# Tuning a nanobody against a Thorsellia barrel domain

The target, a stress-responsive A/B barrel domain from Thorsellia: MIRHIVLFRLHEFADGFDKNTNIERVKAALLACKSLPGIEKFEVITAKDGLEATMDVLLDTVFTDKSALDAYQVAPIHQEAVELIGKVRSARECFDYEI

The starting nanobody: EVQLVESGGGLVQPGGSLRLSCAASGGISSNDEMGWFRQAPGKEREFVAAIKIKDGTTAYADSVKGRFTISADNSKNTAYLQMNSLKPEDTAVYYCAKNSGREEIDWGQGTLVTVSS

Computed backbone of the complex, before any changes:
Amino acid sequence: MIRHIVLFRLHEFADGFDKNTNIERVKAALLACKSLPGIEKFEVITAKDGLEATMDVLLDTVFTDKSALDAYQVAPIHQEAVELIGKVRSARECFDYEI
Amino acid sequence: EVQLVESGGGLVQPGGSLRLSCAASGGISSNDEMGWFRQAPGKEREFVAAIKIKDGTTAYADSVKGRFTISADNSKNTAYLQMNSLKPEDTAVYYCAKNSGREEIDWGQGTLVTVSS
């Protein structure tokens, strides 16, 4: 299985919205991908008050294999999420590994 | 270096109006977004309004919607915040912000608005 972890930092405002609104927009767009085939885990996590977070959105996913991950990355609904995220993020970090 | 300089703050009675200006010395490009934030004493900075320069799309915090209007004049490199029907709760330092798509947002030094009888 492949674990795919992505972290995003968002601008204080972008695309005509403030950060808090853009966090909810990004979360909704990512969660729309949850029903795609080959997904074992799909969690979208945002910062909690009282815990340290230098990034705003954590995507934590597990795919059955590399083929499922590749299909996810090219899926139209995922590409809609990528387009939104590209308008509002100030940073992206990614880490994939086999489990 | 981009500098943003706010002006137009002051003391006003409840129900009054003020117009804030933000002069952007580096200019305002069509791909920029301009915003206003505010910080009351002892509170965190909060979003007030934003405008996308390219198409004029605006957004407002619920607390100011219908009372405040953001605008920009690219020929003057200036963004504006028209504040009407002011309330004591609007008392804060108001900050102009510019998002040019770079990693960091540019911030002004702030202008104080006091709403008090």

The site centres on the target's loop from His11 to Asp18, whose Phe13 is surrounded by side chains from the nanobody's framework and its three binding loops, CDR1 to CDR3. Edited residues always belong to the nanobody, numbered sequentially rather than by an antibody scheme. All structures and binding effects here are computed, not measured.

## Candidate 1

Ala59 in CDR2 grazes the target's Gly16. In CDR3, Lys98 grazes Phe13, and Ile105 rests against His11 and Phe13. Does A59L + K98S + I105F reduce the binder's predicted hold?

Yes, the hold is reduced. No reliable bound arrangement emerges, so the cause cannot be traced to one edit.

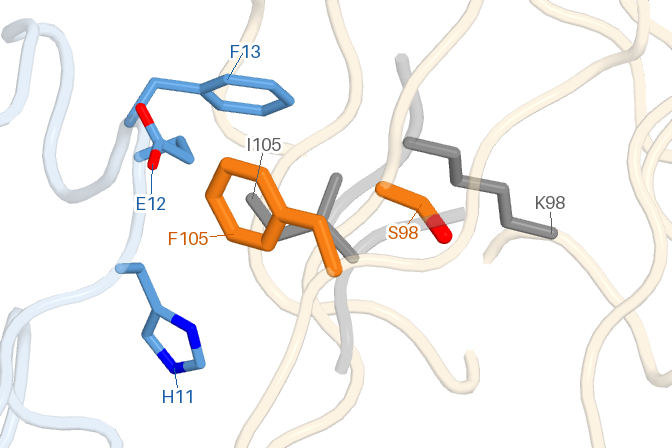
I105F and K98S near the target's His11, Glu12 and Phe13, with old side chains gray, new ones orange and target residues blue. In every panel, a dashed line is a polar contact in that particular model; the text follows the consensus of the predictions, so the two can differ.

## Candidate 2

Ala59 again lies near the target's Gly16, and Ile105 against His11 and Phe13. What does A59F + I105R do to the strength of the complex?

It is predicted to weaken it, leaving the binder's placement uncertain. Both side chains grow, and either might crowd the loop.

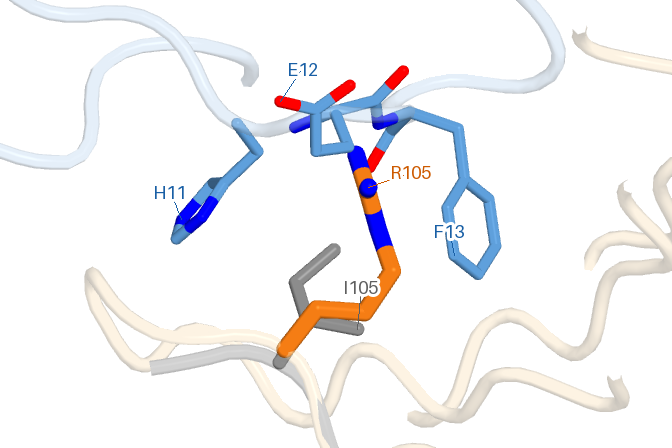
I105R, overlaid on the earlier pose, beside the target's His11, Glu12 and Phe13.

## Candidate 3

Glu33 in CDR1 touches the target's Phe13, Ala14 and Asp15 and hydrogen-bonds to the backbone of Asp15 and Gly16. Ile105 offers only nonpolar contact. How would E33D + I105E change the modelled interaction?

It would strengthen it, making this the running best. Asp33 keeps both backbone bonds, although it stops packing on Asp15 and the binder's Lys52 leaves Gly16. Glu105 gives up Phe13 but lies against His11 and Glu12, hydrogen-bonding to the former and to the latter's backbone. These added bonds may explain the gain, though the edits are not separated.

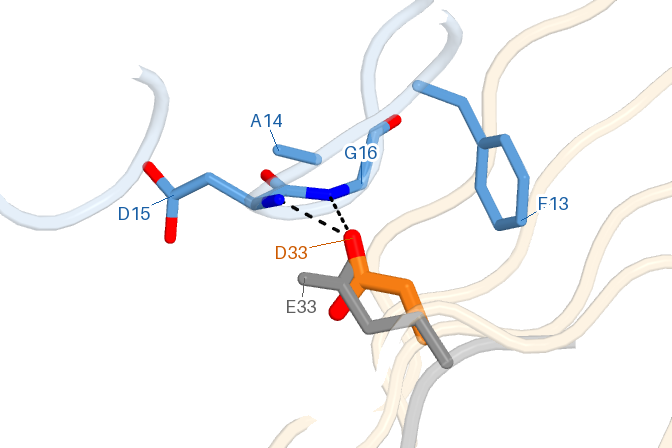
E33D beside the target's Phe13 through Gly16.

## Candidate 4

Gly35 in CDR1 just brushes the target's Phe13. Does G35S weaken or strengthen the predicted grip?

It weakens it greatly, and no convincing complex forms. Glycine has no side chain, so even serine may fill space that the aromatic ring needs.

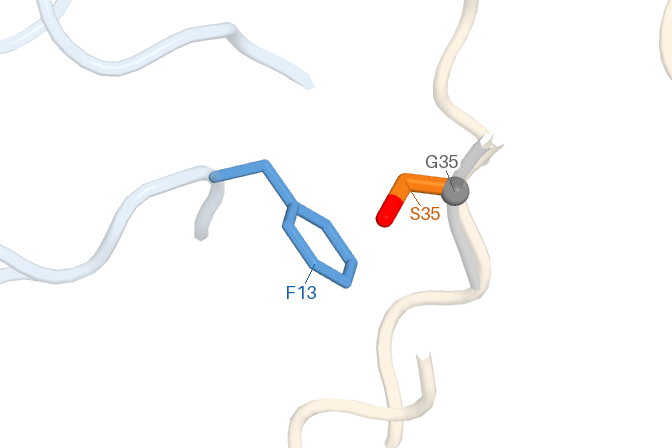
G35S, overlaid on the earlier pose, near the target's Phe13.

## Candidate 5

Arg102 in CDR3 hardly meets the target's His11, while Glu105 bonds to His11 and the Glu12 backbone. Does R102G + E105D loosen the modelled hold?

Yes, it loosens. Gly102 gains a hydrogen bond to His11 through its own backbone, but Asp105 retains only the His11 bond, and Asp33 loses its bond to Gly16. Aspartate, one carbon shorter, may reach the loop less well.

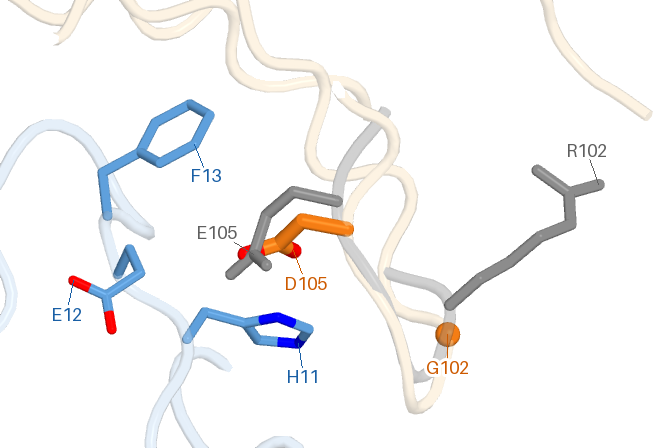
E105D and R102G beside the target's His11, Glu12 and Phe13.

## Candidate 6

With Arg102 only skimming the target's His11, what does R102G alone do to the computed strength of the complex?

It weakens it. Gly102 again bonds to His11, but Glu105 loses its own bond there and the binder's Ala50 leaves Phe13. Glycine may let CDR3 shift. The previous loss therefore cannot simply be blamed on Asp105.

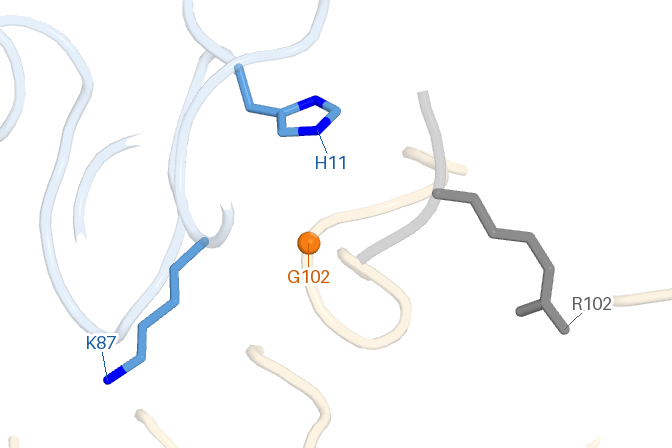
R102G near the target's His11 and Lys87, with the old binder overlaid on the new pose.

## Candidate 7

Glu103 in CDR3 lightly touches the target's His11 and Ser90. How would E103Y change the predicted interaction?

It would weaken it sharply, with no dependable binding position. The sparse original contacts do not explain this, although a large ring may be hard to accommodate.

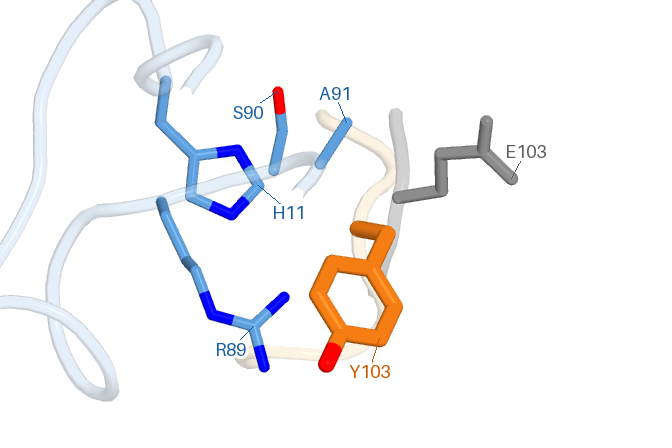
E103Y near the target's His11, Arg89, Ser90 and Ala91.

## Candidate 8

Ala50 in CDR2 sits against the target's Phe13. Is A50V expected to weaken or strengthen the grip?

It strengthens it and becomes the running best. Val50 keeps Phe13 and also reaches Gly16 and Phe17. Its two extra methyl groups probably fill a nonpolar gap between the target's phenylalanines.

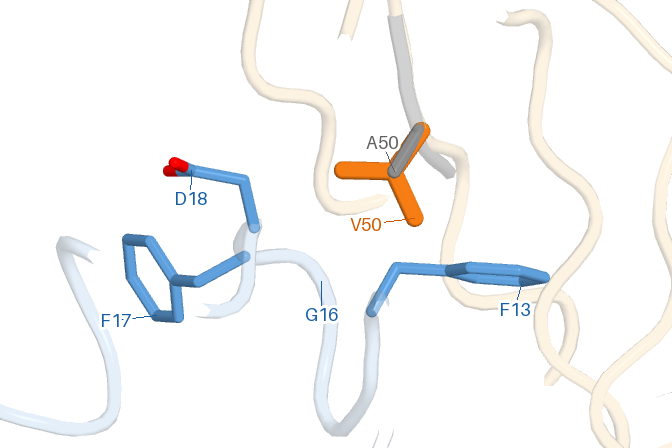
A50V with the target's Phe13, Gly16, Phe17 and Asp18.

## Candidate 9

In the running best, Thr57 in CDR2 grazes the target's Gly16, Ala59 rests on Phe17, and Glu103 forms a salt bridge with Arg9. Does T57S + A59N + E103P reduce the predicted hold?

No, the hold becomes firmer, and all three edits enter the running best. Asn59 keeps Phe17 and adds a hydrogen bond to the Gly16 backbone. Ser57 makes no lasting contact, and Pro103 gives up the salt bridge, only brushing His11 and Ser90. The new bond or a stiffer CDR3 could be responsible.

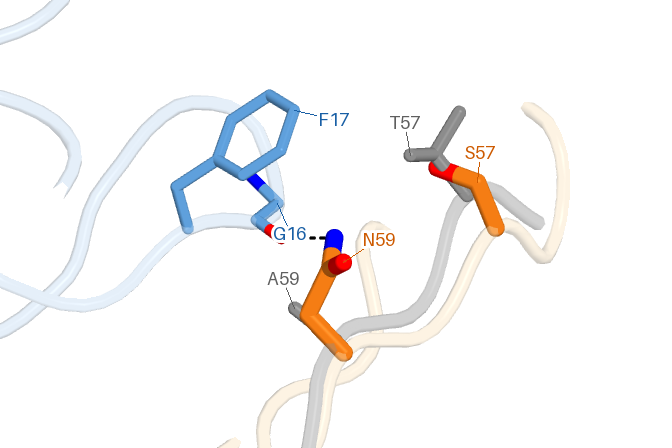
A59N and T57S near the target's Gly16 and Phe17.

## Candidate 10

Lys98 grazes the target's Phe13, while Glu105 now lies along His11, Glu12 and Phe13 with both hydrogen bonds. What does K98D + E105I do to the modelled complex?

It weakens it. Ile105 touches the same residues but cannot make those bonds, and Lys52 stops packing on Asp15. Asp98 remains peripheral. The lost bonds are a plausible cause, though the charge reversal at 98 may contribute.

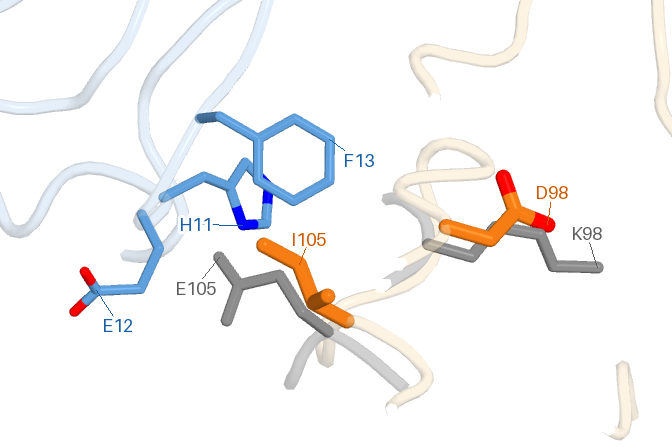
E105I and K98D near the target's His11, Glu12 and Phe13.

## Candidate 11

Val50 meets the target's Phe13, Gly16 and Phe17, and Glu105 spans His11 to Phe13. How would V50A + E105D change the computed interaction?

It would weaken it. Ala50 touches only Gly16, and Asp105 keeps both hydrogen bonds but packs only against His11. Both shorter side chains lose Phe13, suggesting that a close fit matters alongside bonding.

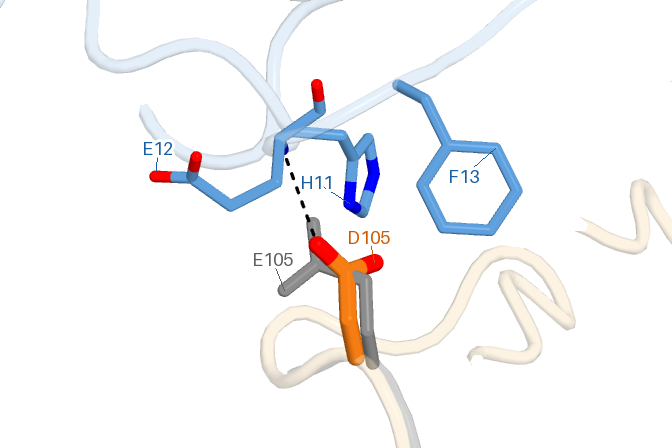
E105D beside the target's His11, Glu12 and Phe13.

## Candidate 12

Asp33 touches the target's Phe13 and Ala14 and bonds to the backbone of Asp15 and Gly16. Does D33Q weaken or strengthen the predicted grip?

It weakens it greatly. Gln33 keeps these contacts and adds packing on Asp15, while Lys52 regains Gly16 and Val50 loses Phe17. The contacts hardly explain so large a drop. A short, charged carboxylate may suit the backbone NH groups better than a longer, neutral amide.

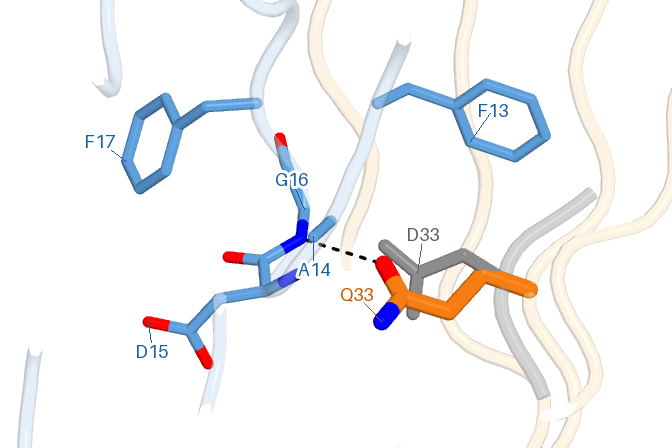
D33Q beside the target's Phe13 through Phe17.

## Candidate 13

Val50 sits between the target's phenylalanines, and Lys98 grazes Phe13. Asn99 in CDR3 touches His11 and Phe13 and bonds to the Phe13 backbone. Does V50F + K98L + N99W reduce the modelled hold?

Yes, severely, and the binder finds no trustworthy position. Two large rings may overfill the space around Phe13, though no edit is tested alone.

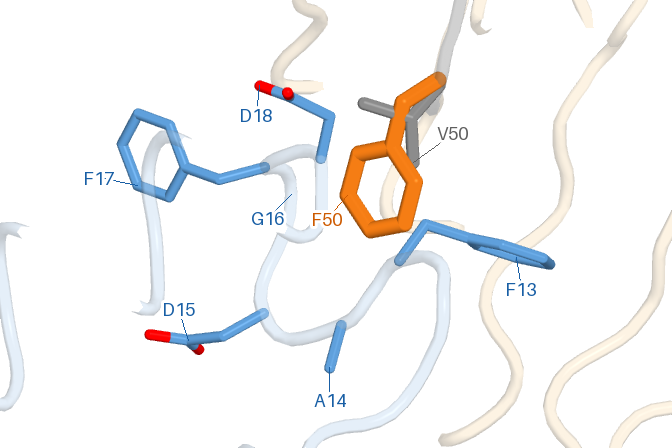
V50F, overlaid on the earlier pose, beside the target's Phe13 through Asp18.

## Candidate 14

Val50 contacts both target phenylalanines, while Asn59 and Asn99 bond to the backbone of Gly16 and Phe13 respectively. What does V50A + N59A + N99F do to the predicted strength of the complex?

It weakens it greatly, leaving no credible bound model. The alanines were tolerated in earlier designs, which casts suspicion on Phe99 without isolating it.

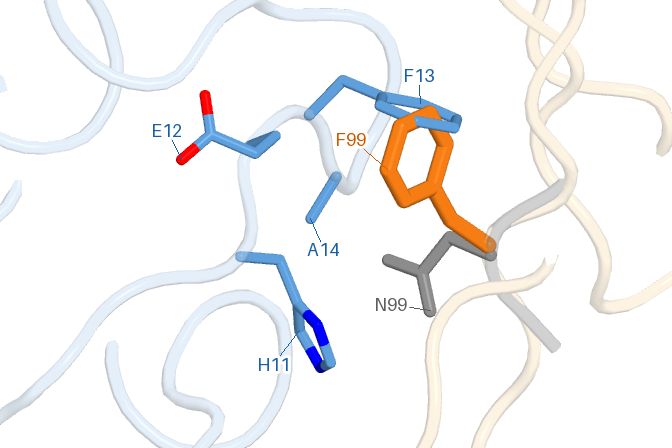
N99F, overlaid on the earlier pose, beside the target's His11 through Ala14.

## Candidate 15

Gly35 still makes only glancing contact with the target's Phe13. How would G35H change the modelled interaction?

It would weaken it sharply, with no well-defined complex. Like the serine result, this suggests there is no room for a side chain.

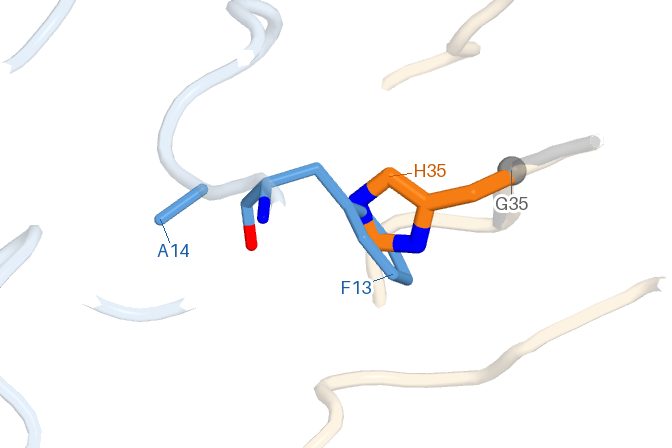
G35H, overlaid on the earlier pose, near the target's Phe13 and Ala14.

## Candidate 16

Asn59 bonds to the target's Gly16 and touches Phe17, Pro103 brushes His11 and Ser90, and Glu105 bonds to His11 and Glu12. Is N59R + P103I + E105D expected to weaken or strengthen the grip?

It weakens it greatly. Arg59 touches Phe17 and Thr21 and forms a salt bridge with Asp18, but loses the Gly16 bond. Ile103 stays marginal, Asp105 contacts only His11, and Asp33 gains packing on Asp15. The salt bridge apparently cannot offset the lost backbone bonds and any rigidity proline supplied.

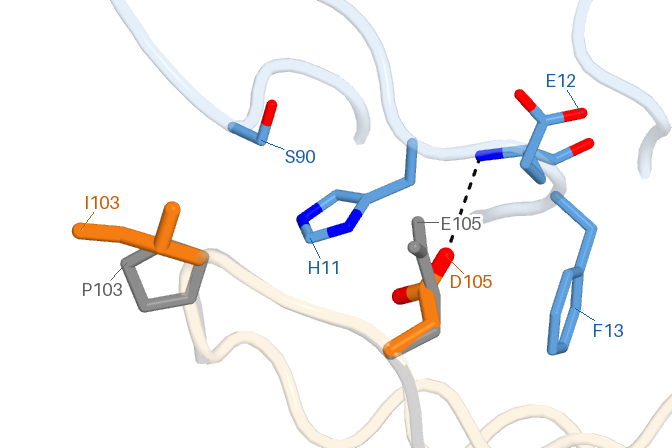
E105D and P103I near the target's His11, Glu12, Phe13 and Ser90.

## Candidate 17

Ala97 in CDR3 lies against the target's Phe13, and Glu105 runs along His11 to Phe13. Does A97V + E105R reduce the predicted hold?

Yes, by a wide margin, and the docking becomes unreliable. Valine may crowd Phe13, while arginine cannot accept hydrogen bonds as glutamate does. Either could be decisive.

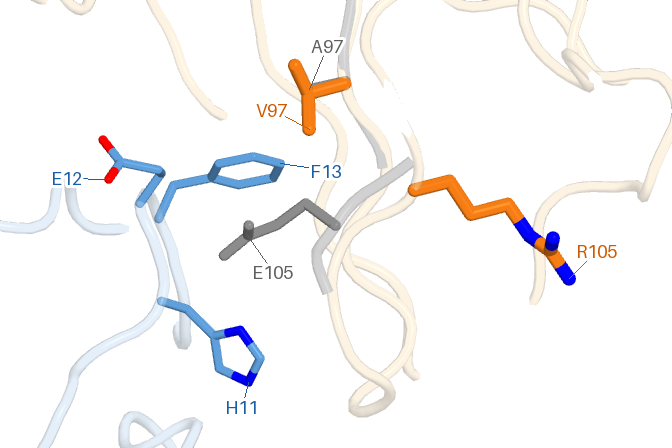
E105R and A97V, overlaid on the earlier pose, near the target's His11, Glu12 and Phe13.

## Candidate 18

Val50 nestles against the target's Phe13, Gly16 and Phe17. What does V50K do to the computed strength of the complex?

It weakens it greatly, and no convincing pose remains. Lysine probably pushes a long, charged chain into a small nonpolar space.

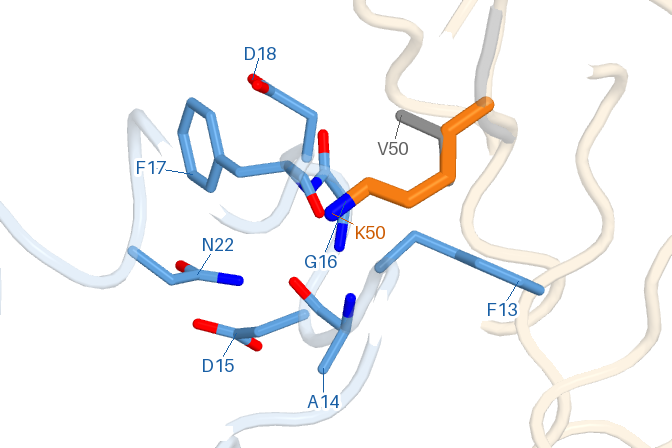
V50K, overlaid on the earlier pose, near the target's Phe13 through Asp18 and Asn22.

## What this target wants

Candidate 9 is the best overall, carrying E33D + A50V + T57S + A59N + E103P + I105E. Its interface is confidently modelled, and it is predicted to bind far better than the start.

Its sequence: EVQLVESGGGLVQPGGSLRLSCAASGGISSNDDMGWFRQAPGKEREFVAVIKIKDGSTNYADSVKGRFTISADNSKNTAYLQMNSLKPEDTAVYYCAKNSGRPEEDWGQGTLVTVSS

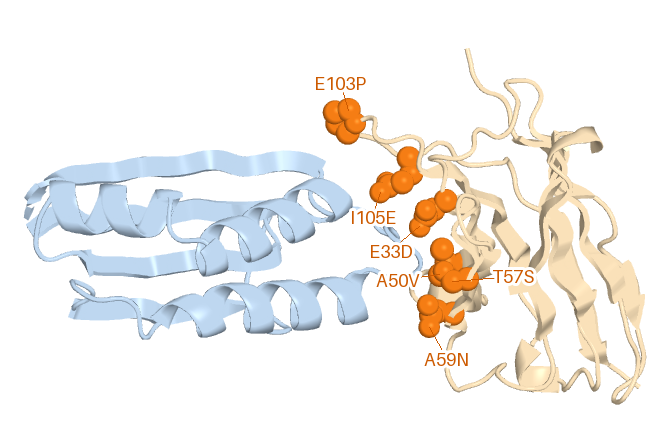
The final complex, with the target pale blue, the binder pale orange and side chains that differ from the start as orange spheres.

The predictions favor a snug pocket for the target's Phe13, lined by the binder's Phe37, Val50 and Ala97, with Gly35 leaving room. Position 50 suits a compact hydrophobic side chain that also reaches Phe17.

Around that pocket, they favor polar side chains that bond to the target loop's backbone: Asp33 to Asp15 and Gly16, Asn59 to Gly16, Asn99 to Phe13, and Glu105 to Glu12, with a further bond to His11. The binder's Lys52 pairs with Asp15, Phe47 rests on Asp18 and Trp107 on Glu12, though these three and Phe37 are never varied.

The predictions argue against side chains at 35, lysine at 50, glutamine at 33, glycine at 102 and tyrosine at 103. On evidence from combined edits only, they also discourage aromatic rings at 50 or 99 and replacing Glu105 with a shorter, nonpolar or positive residue.